Design review of a minibinder against a Longimicrobium PIN family protein

The target was a putative PIN family toxin component of a toxin-antitoxin system from Longimicrobium sp.

Target sequence: MRLVLDTNVLIAAYATRGQCREILDHCLRAHEIVTAEVLLAELDEKLTRKLKFSVESAREVLSLLRSRVELVDPPPLDPPACRDPDDDWVLATAVEADCHCIVTGDKDLLVLHPFRTIAIIPPGSFWRWEASFTSLA

Starting binder sequence: QNIFDEVREQLEILLEDMSSSEAKEEILESFEEVAKKYSGKEFTKSDINNFFEELLIELLDILDEEEEDDEVSQKILKLIIDLYEKHQ

Co-folded model of the target and the binder:
């Protein structure tokens, strides 16, 4: 499968040892995680400014992701779907890469499910969704 | 006493410095919603991790829009991570 993990899911995966970390570790082994430079820039800003990660720690997170995930360069989403343009970049990335799903806790994205053919699911639903998707494939 | 009371007490102290009353209310509502989801059951280590993770995600979403309260927002996120680490 091809999927996007949104910025806050990635932050939670690196900040705690909960279900987001388990999802990240699994997807790195079993699926194709997709991102874009605009999303990595948002991640870097949140890690350093909001969470006060050192520049070196944030660089290590970003370097690991760049070495393990697929980068795409999406055009802006047209037409826009979200009030927050940063949320539109998550959609634009998933559309450009033909992703099967977006994993997010953002209610503004979740309400759009399904977006075209793309599932938008919370982390708590990931394992059930993955099991049903694998059965269809 | 319990983890929820500990988080609530320290969170409320930091929220006194928040200028946005709407953000303050939203943060407290999100905390109580997440805490309620984990209350009334045996609180395992996995539950502790999932509680703090879910709270962090909810607060990141709310605090992303709070430019005027950026310093308070940073303290709140640090509090959640520090309390998570304390309970490891």
């Amino acid at each position: 499968m091809r999927l996007v993990l949104d910025t806050n899911v990635l932050i939670a995966a690196y900040a705690t040892r909960g279900q987001c970390r388990e999802i990240l570790d699994h997807c790195l082994r079993a699926h194709e995680i997709v991102t874009a430079e605009v999303l990595l820039a948002e991640l870097d800003e949140k890690l350093t400014r909001k969470l006060k990660f050192s520049v070196e720690s944030a660089r290590e997170v970003l370097s690991l992701l760049r070495s393990r995930v697929e980068l795409v360069d999406p055009p802006p989403l047209d037409p826009p779907a979200c009030r927050d343009p940063d949320d539109d970049w998550v959609l634009a990335t998933a559309v450009e890469a033909d992703c099967h799903c977006i994993v997010t806790g953002d209610k503004d994205l979740l309400v759009l499910h399904p977006f075209r053919t793309i599932a938008i699911i919370p982390p708590g639903s990931f394992w059930r969704w993955e099991a049903s998707f694998t059965s269809l494939a | 006493q319990n983890i929820f009371d500990e988080v609530r007490e320290q969170l409320e102290i930091l929220l006194e410095d928040m200028s946005s009353s709407e953000a303050k209310e939203e943060i407290l509502e999100s905390f109580e919603e997440v805490a309620k989801k984990y209350s009334g059951k045996e609180f395992t280590k996995s539950d502790i991790n999932n509680f703090f993770e879910e709270l962090l995600i909810e607060l990141l979403d709310i605090l992303d829009e709070e430019e005027e309260d950026d310093e308070v927002s940073q303290k709140i996120l640090k509090l959640i991570i520090d309390l998570y680490e304390k309970h490891q």

All structures and outcomes described here were computed, and none was measured in an experiment.

Leu56Met, in the binder's third helix, lowered predicted affinity, so the starting design remained the parent, the running best on which each variant was built. Leucine had grazed target Ala12, Ala15 and Thr16, whereas methionine reached only the alanines, and binder Asn50 lost its hydrogen bond to the target's Gln19 backbone. The more flexible side chain may have settled less well there.

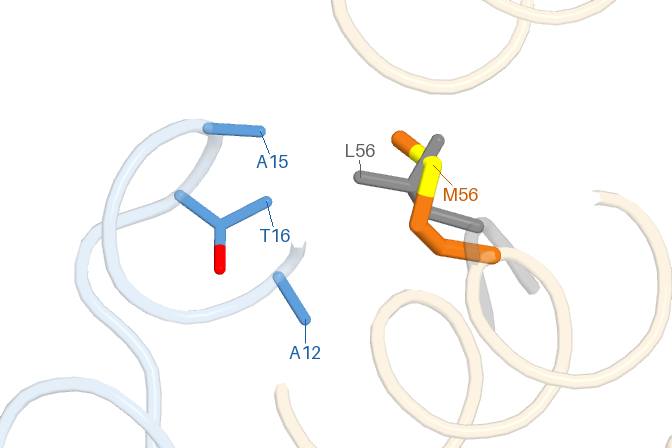
Leu56Met beside target Ala12, Ala15 and Thr16, with the old side chain in gray, the new one in orange and target residues in blue. In every panel, a dashed line is a polar contact in that particular model; the text goes by what most predictions agree on, which may be fewer bonds.

Glu53Ser, in the same helix, increased predicted affinity and became the parent. Glutamate had packed against target Gly18, Gln19 and Cys20 and hydrogen-bonded to the backbone of the last two, while serine only brushed this patch. However, binder Leu56 now packed on target Ala12, and binder Ile57 on target Asn8 and Val9. The smaller residue probably let the helix seat more closely.

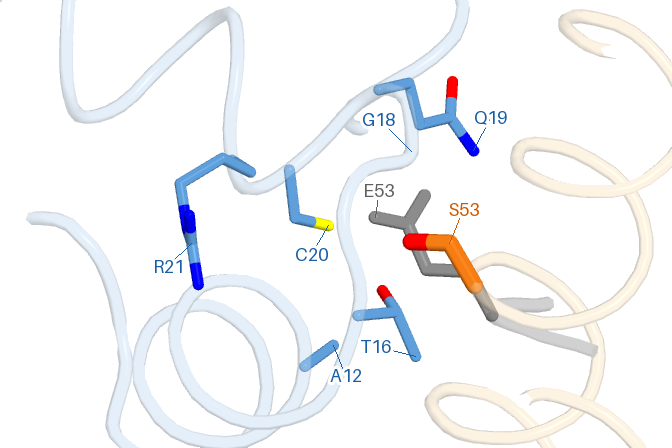
Glu53Ser with target Gly18, Gln19, Cys20 and their neighbours.

With Tyr84Phe, in the binder's fourth helix, predicted affinity was lower than the parent's. Tyrosine had packed on target Thr16 and hydrogen-bonded to the backbone of target Arg17. Phenylalanine lay against both residues but could not make that bond, which suggested that the hydroxyl mattered.

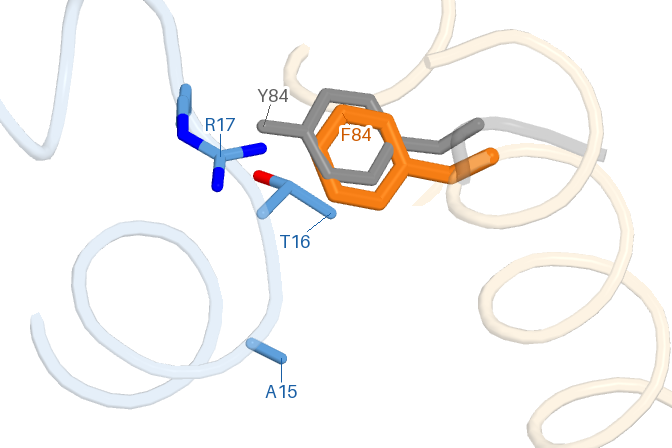
Tyr84Phe with target Ala15, Thr16 and Arg17.

Leu77Val, also in the fourth helix, left predicted affinity about the same and was not kept. Leucine had rested on target Lys50 and Leu51, and valine reached only Leu51. Binder Asp70 lost its salt bridge to target Lys50, but binder Leu60 gained packing on target Leu51 and several hydrogen bonds shifted, so gains may have offset losses.

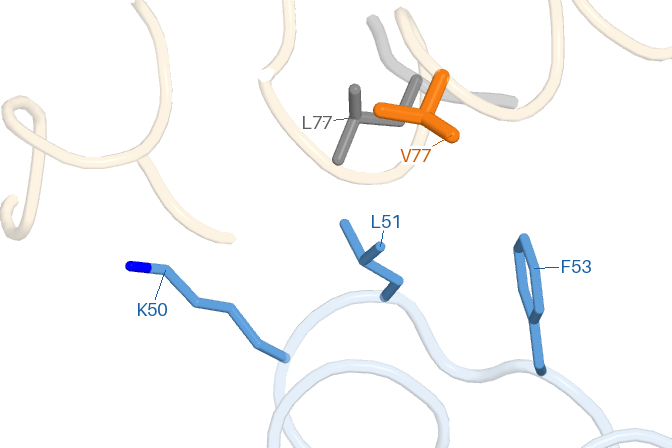
Leu77Val with target Lys50, Leu51 and Phe53.

Tyr84Leu caused a large decrease in predicted affinity. Leucine still packed on target Thr16 but lacked the hydrogen bond to the target's Arg17 backbone. It fared worse than phenylalanine, which had at least lain against Arg17, so the ring's reach appeared to count as well.

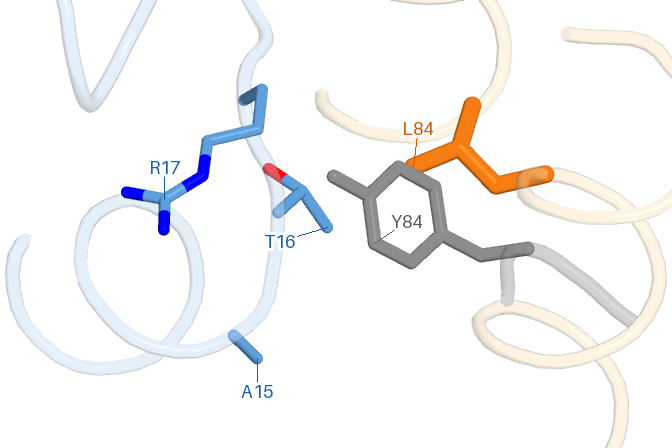
Tyr84Leu with target Ala15, Thr16 and Arg17.

Leu77Tyr + Tyr84Met gave lower predicted affinity, and the parent stayed. The new Tyr77 retained leucine's contacts with target Lys50 and Leu51, while Met84 kept target Thr16 but lost the Arg17 backbone bond. Binder Ile57 also left target Asn8 and Val9. The missing bond fitted the earlier results at position 84, though the two swaps could not be separated.

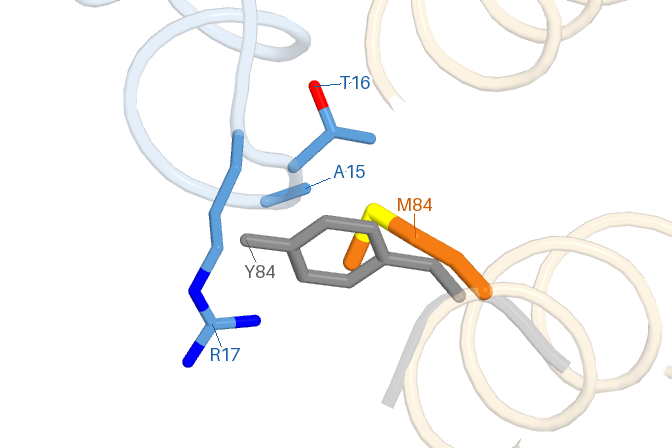
Tyr84Met with target Ala15, Thr16 and Arg17.

Asn49Asp, in the third helix, raised predicted affinity and was carried forward. Both side chains packed on target Arg17, and binder Gln74 gained a hydrogen bond to target Lys52. A negative charge beside the arginine plausibly helped, although no salt bridge was modelled.

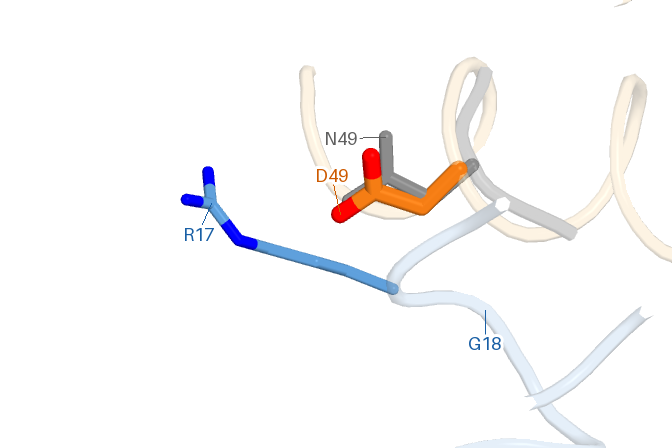
Asn49Asp with target Arg17 and Gly18.

For Asp49Arg + Phe52Leu, predicted affinity was far lower than the new parent's. Aspartate had packed on target Arg17 and phenylalanine had skimmed target Thr16, but neither replacement held a steady contact. Binder Asn50 lost its bond to target Gln19, and binder Ile57 moved from target Asn8 and Val9 to Pro123. Repulsion between the arginines was one possible cause, but the leucine could have contributed.

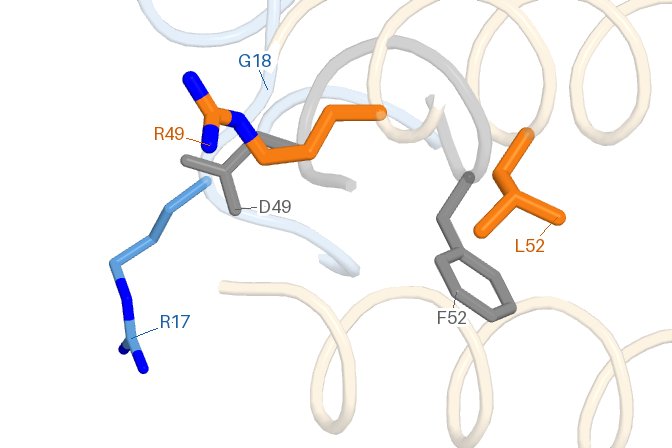
Asp49Arg + Phe52Leu with target Arg17 and Gly18.

Asp49Met + Asp70Ser decreased predicted affinity sharply. Methionine still lay against target Arg17, now without a charge. In the fourth helix, Asp70 had formed salt bridges with target Arg49 and Lys50, and serine made no lasting contact. The variant removed two acids facing basic residues, and either loss could have been costly.

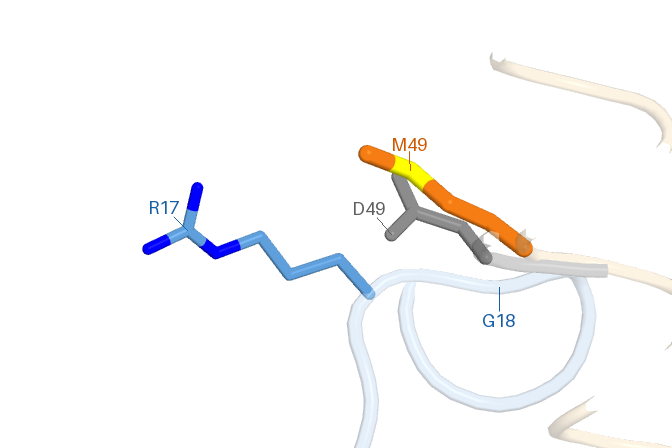
Asp49Met with target Arg17 and Gly18.

Leu56Val made predicted affinity much lower. Valine packed on target Ala12 as leucine had, so that contact did not explain the drop. Valine is shorter and less favorable in helices, and elsewhere binder Glu65 came near the like charge of target Asp106, any of which might have contributed.

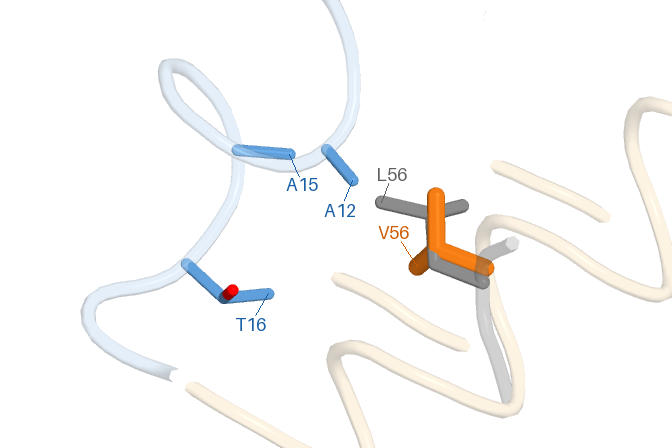
Leu56Val with target Ala12, Ala15 and Thr16.

After Leu63Asn, late in the third helix, predicted affinity decreased. Leucine had hydrogen-bonded to target Lys50 through its backbone, and asparagine also bonded to that lysine. However, binder Gln74 lost its bond to target Lys52, and binder Ile81 came off target Leu51. The nonpolar side chain may have been supporting the neighbouring helix.

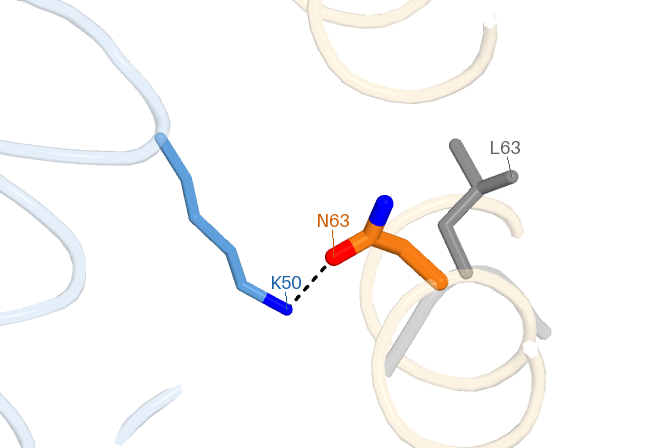
Leu63Asn with target Lys50.

Leu56His brought a steep fall in predicted affinity. Leucine's packing on target Ala12 gave way to glancing contacts with target Ile11, Ala12 and Ala15, and binder Ile81 lost target Leu51. New hydrogen bonds from binder Ser53 and Asp61 did not compensate. A polar ring seemed poorly matched to this nonpolar patch.

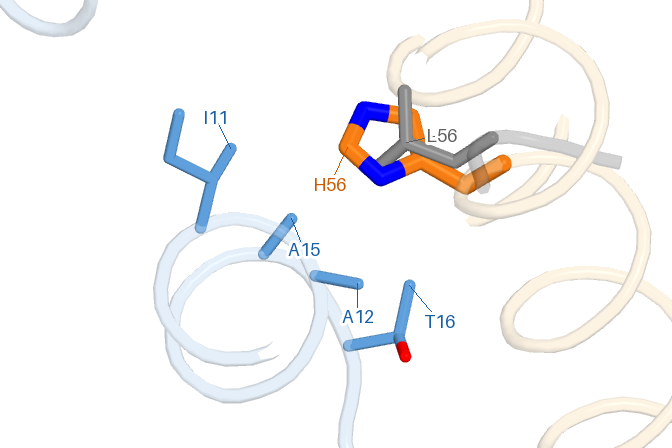
Leu56His with target Ile11, Ala12, Ala15 and Thr16.

Leu60Ile, in the third helix, also reduced predicted affinity greatly. Both isomers packed on target Asn8 and Ile11, but the surrounding contacts suffered. Binder Ile57 lost target Val9, binder Asp64 lost its hydrogen bond to target Asn8, and binder Ile81 lost target Ala15. Branching nearer the backbone probably disturbed how the helices sat.

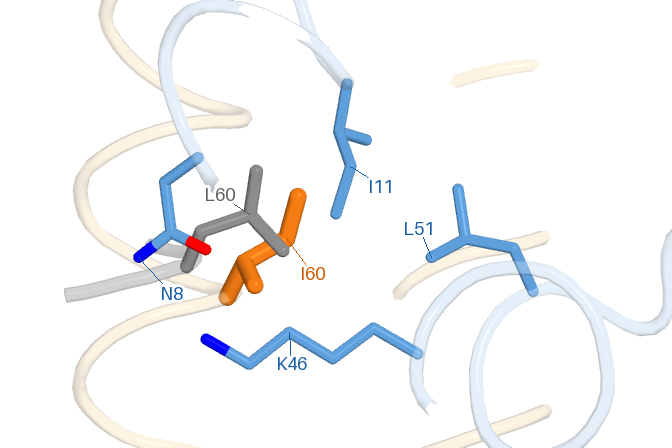
Leu60Ile with target Asn8, Ile11, Lys46 and Leu51.

With Phe52Thr + Gln88Thr, predicted affinity was far below the parent's. Position 52 touched target Thr16 only lightly before and after, while the swap at the binder's C-terminus removed a hydrogen bond to target Arg17. Phenylalanine may have been bracing the binder's own core, but neither swap was tested alone.

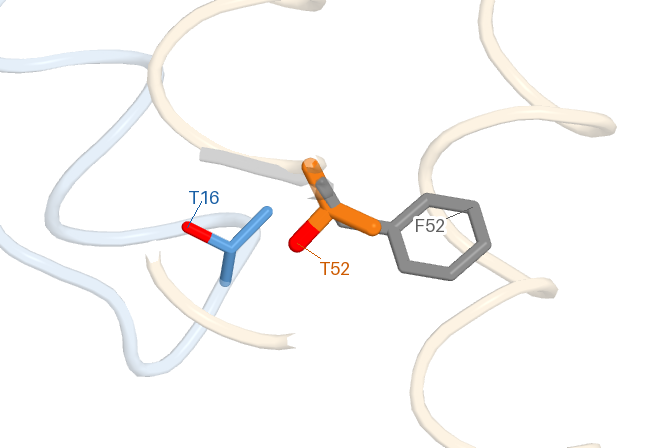
Phe52Thr with target Thr16.

Glu33Arg + Asp61Asn increased predicted affinity, and the pair became the parent. Position 33, in the second helix, had no steady target contact either way. Asp61, in the third, had formed a salt bridge with target Lys107 but sat close to the like charge of target Asp106. Asparagine instead hydrogen-bonded to target Asn8 and the Gly105 backbone, and packed on that glycine. Binder Glu58 lost its own bridge to Lys107, and binder Ile57 left target Ala12 and Cys20. The neutral amide offered the likelier explanation for the gain, though it was not isolated.

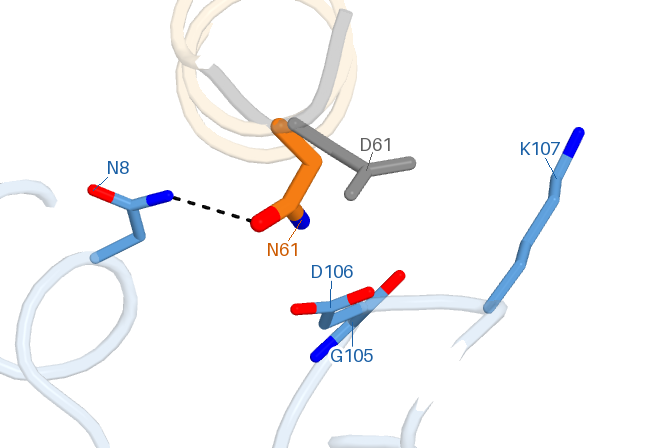
Asp61Asn with target Asn8, Gly105, Asp106 and Lys107.

Asn50Asp + Lys78Gln had lower predicted affinity than this parent. Asp50, in the third helix, kept the bond to the target's Gln19 backbone but placed a negative charge near target Glu22. Position 78, in the fourth, went from no steady contact to grazing target Leu51, and binder Asn61 stopped packing on target Gly105. Charge repulsion was a plausible but unproven cause.

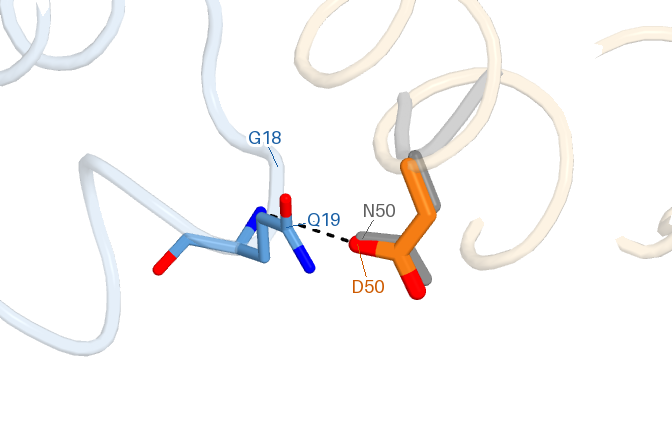
Asn50Asp with target Gly18 and Gln19.

Glu65Lys, at the end of the third helix, left predicted affinity essentially unchanged and was not retained. It turned a like-charge encounter with target Asp108 into a salt bridge. The contacts did not explain the lack of benefit, although water may have screened both interactions.

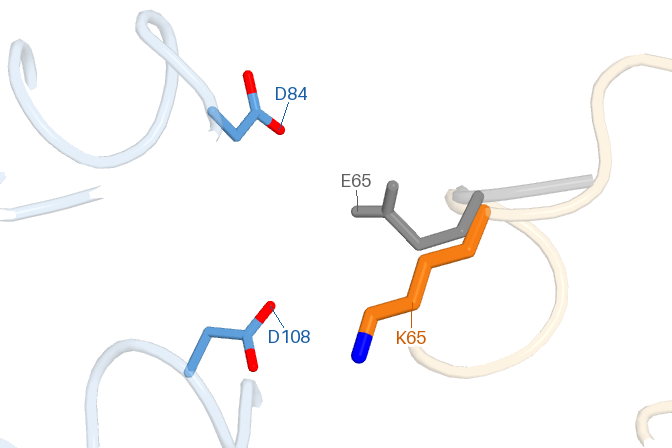
Glu65Lys with target Asp84 and Asp108.

Asp49Asn + Leu56Phe decreased predicted affinity. Asparagine kept the packing on target Arg17 but undid an earlier beneficial swap. Phenylalanine spread beyond target Ala12 to Ile11, Ala15 and Leu51, while binder Leu77 came off target Lys50 and binder Ile81 off target Leu51. The ring may have displaced its neighbours, but the lost charge alone could have accounted for the decrease.

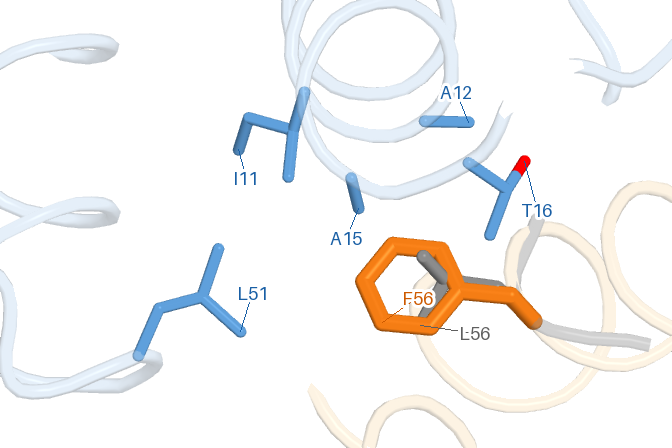
Leu56Phe with target Ile11, Ala12, Ala15, Thr16 and Leu51.

The best design carried Glu33Arg + Asn49Asp + Glu53Ser + Asp61Asn. Its predicted affinity was far higher than the starting design's, and its interface was modelled with confidence.

Final binder sequence: QNIFDEVREQLEILLEDMSSSEAKEEILESFERVAKKYSGKEFTKSDIDNFFSELLIELLNILDEEEEDDEVSQKILKLIIDLYEKHQ

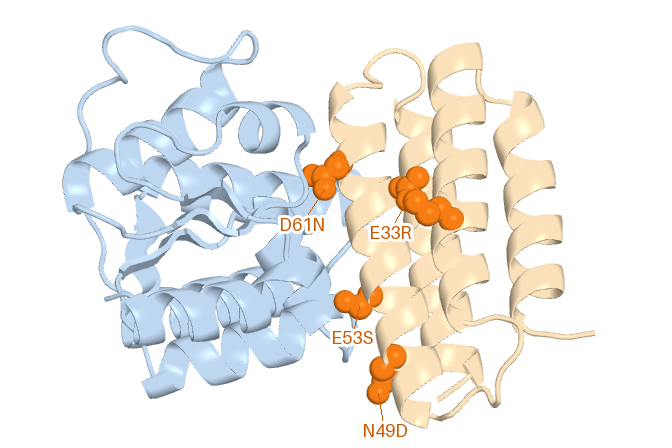
The final complex, with the target in pale blue, the binder in pale orange and side chains that differ from the start as orange spheres.

The predictions favored a nonpolar centre, with binder Leu56, Ile57 and Leu60 covering target Asn8, Val9, Ile11 and Ala12, and binder Leu77 and Ile81 against target Leu51. Leucine was preferred at 56, 60 and 63, while 77 tolerated valine. Along the target's loop from Thr16 to Gly18 and the adjoining Gln19, they favored an acid at binder position 49, a neutral amide at 50, a small residue at 53, and tyrosine at 84 to bond to the Arg17 backbone. The best design also placed a neutral amide at 61, between target Asn8 and Gly105, and acids at 64 and 70, facing target Lys46, Arg49 and Lys50. Support for positions 50, 61 and 70 came only from paired swaps, and 57, 64 and 81 were never varied.

The predictions argued against branching next to the backbone at binder positions 56 and 60, polar residues at 56 and 63, and removing the hydroxyl at 84. More tentatively, they disfavored replacing binder Phe52 or placing acids beside target Glu22 and Asp106. An extra salt bridge or hydrogen bond did not by itself ensure higher predicted affinity.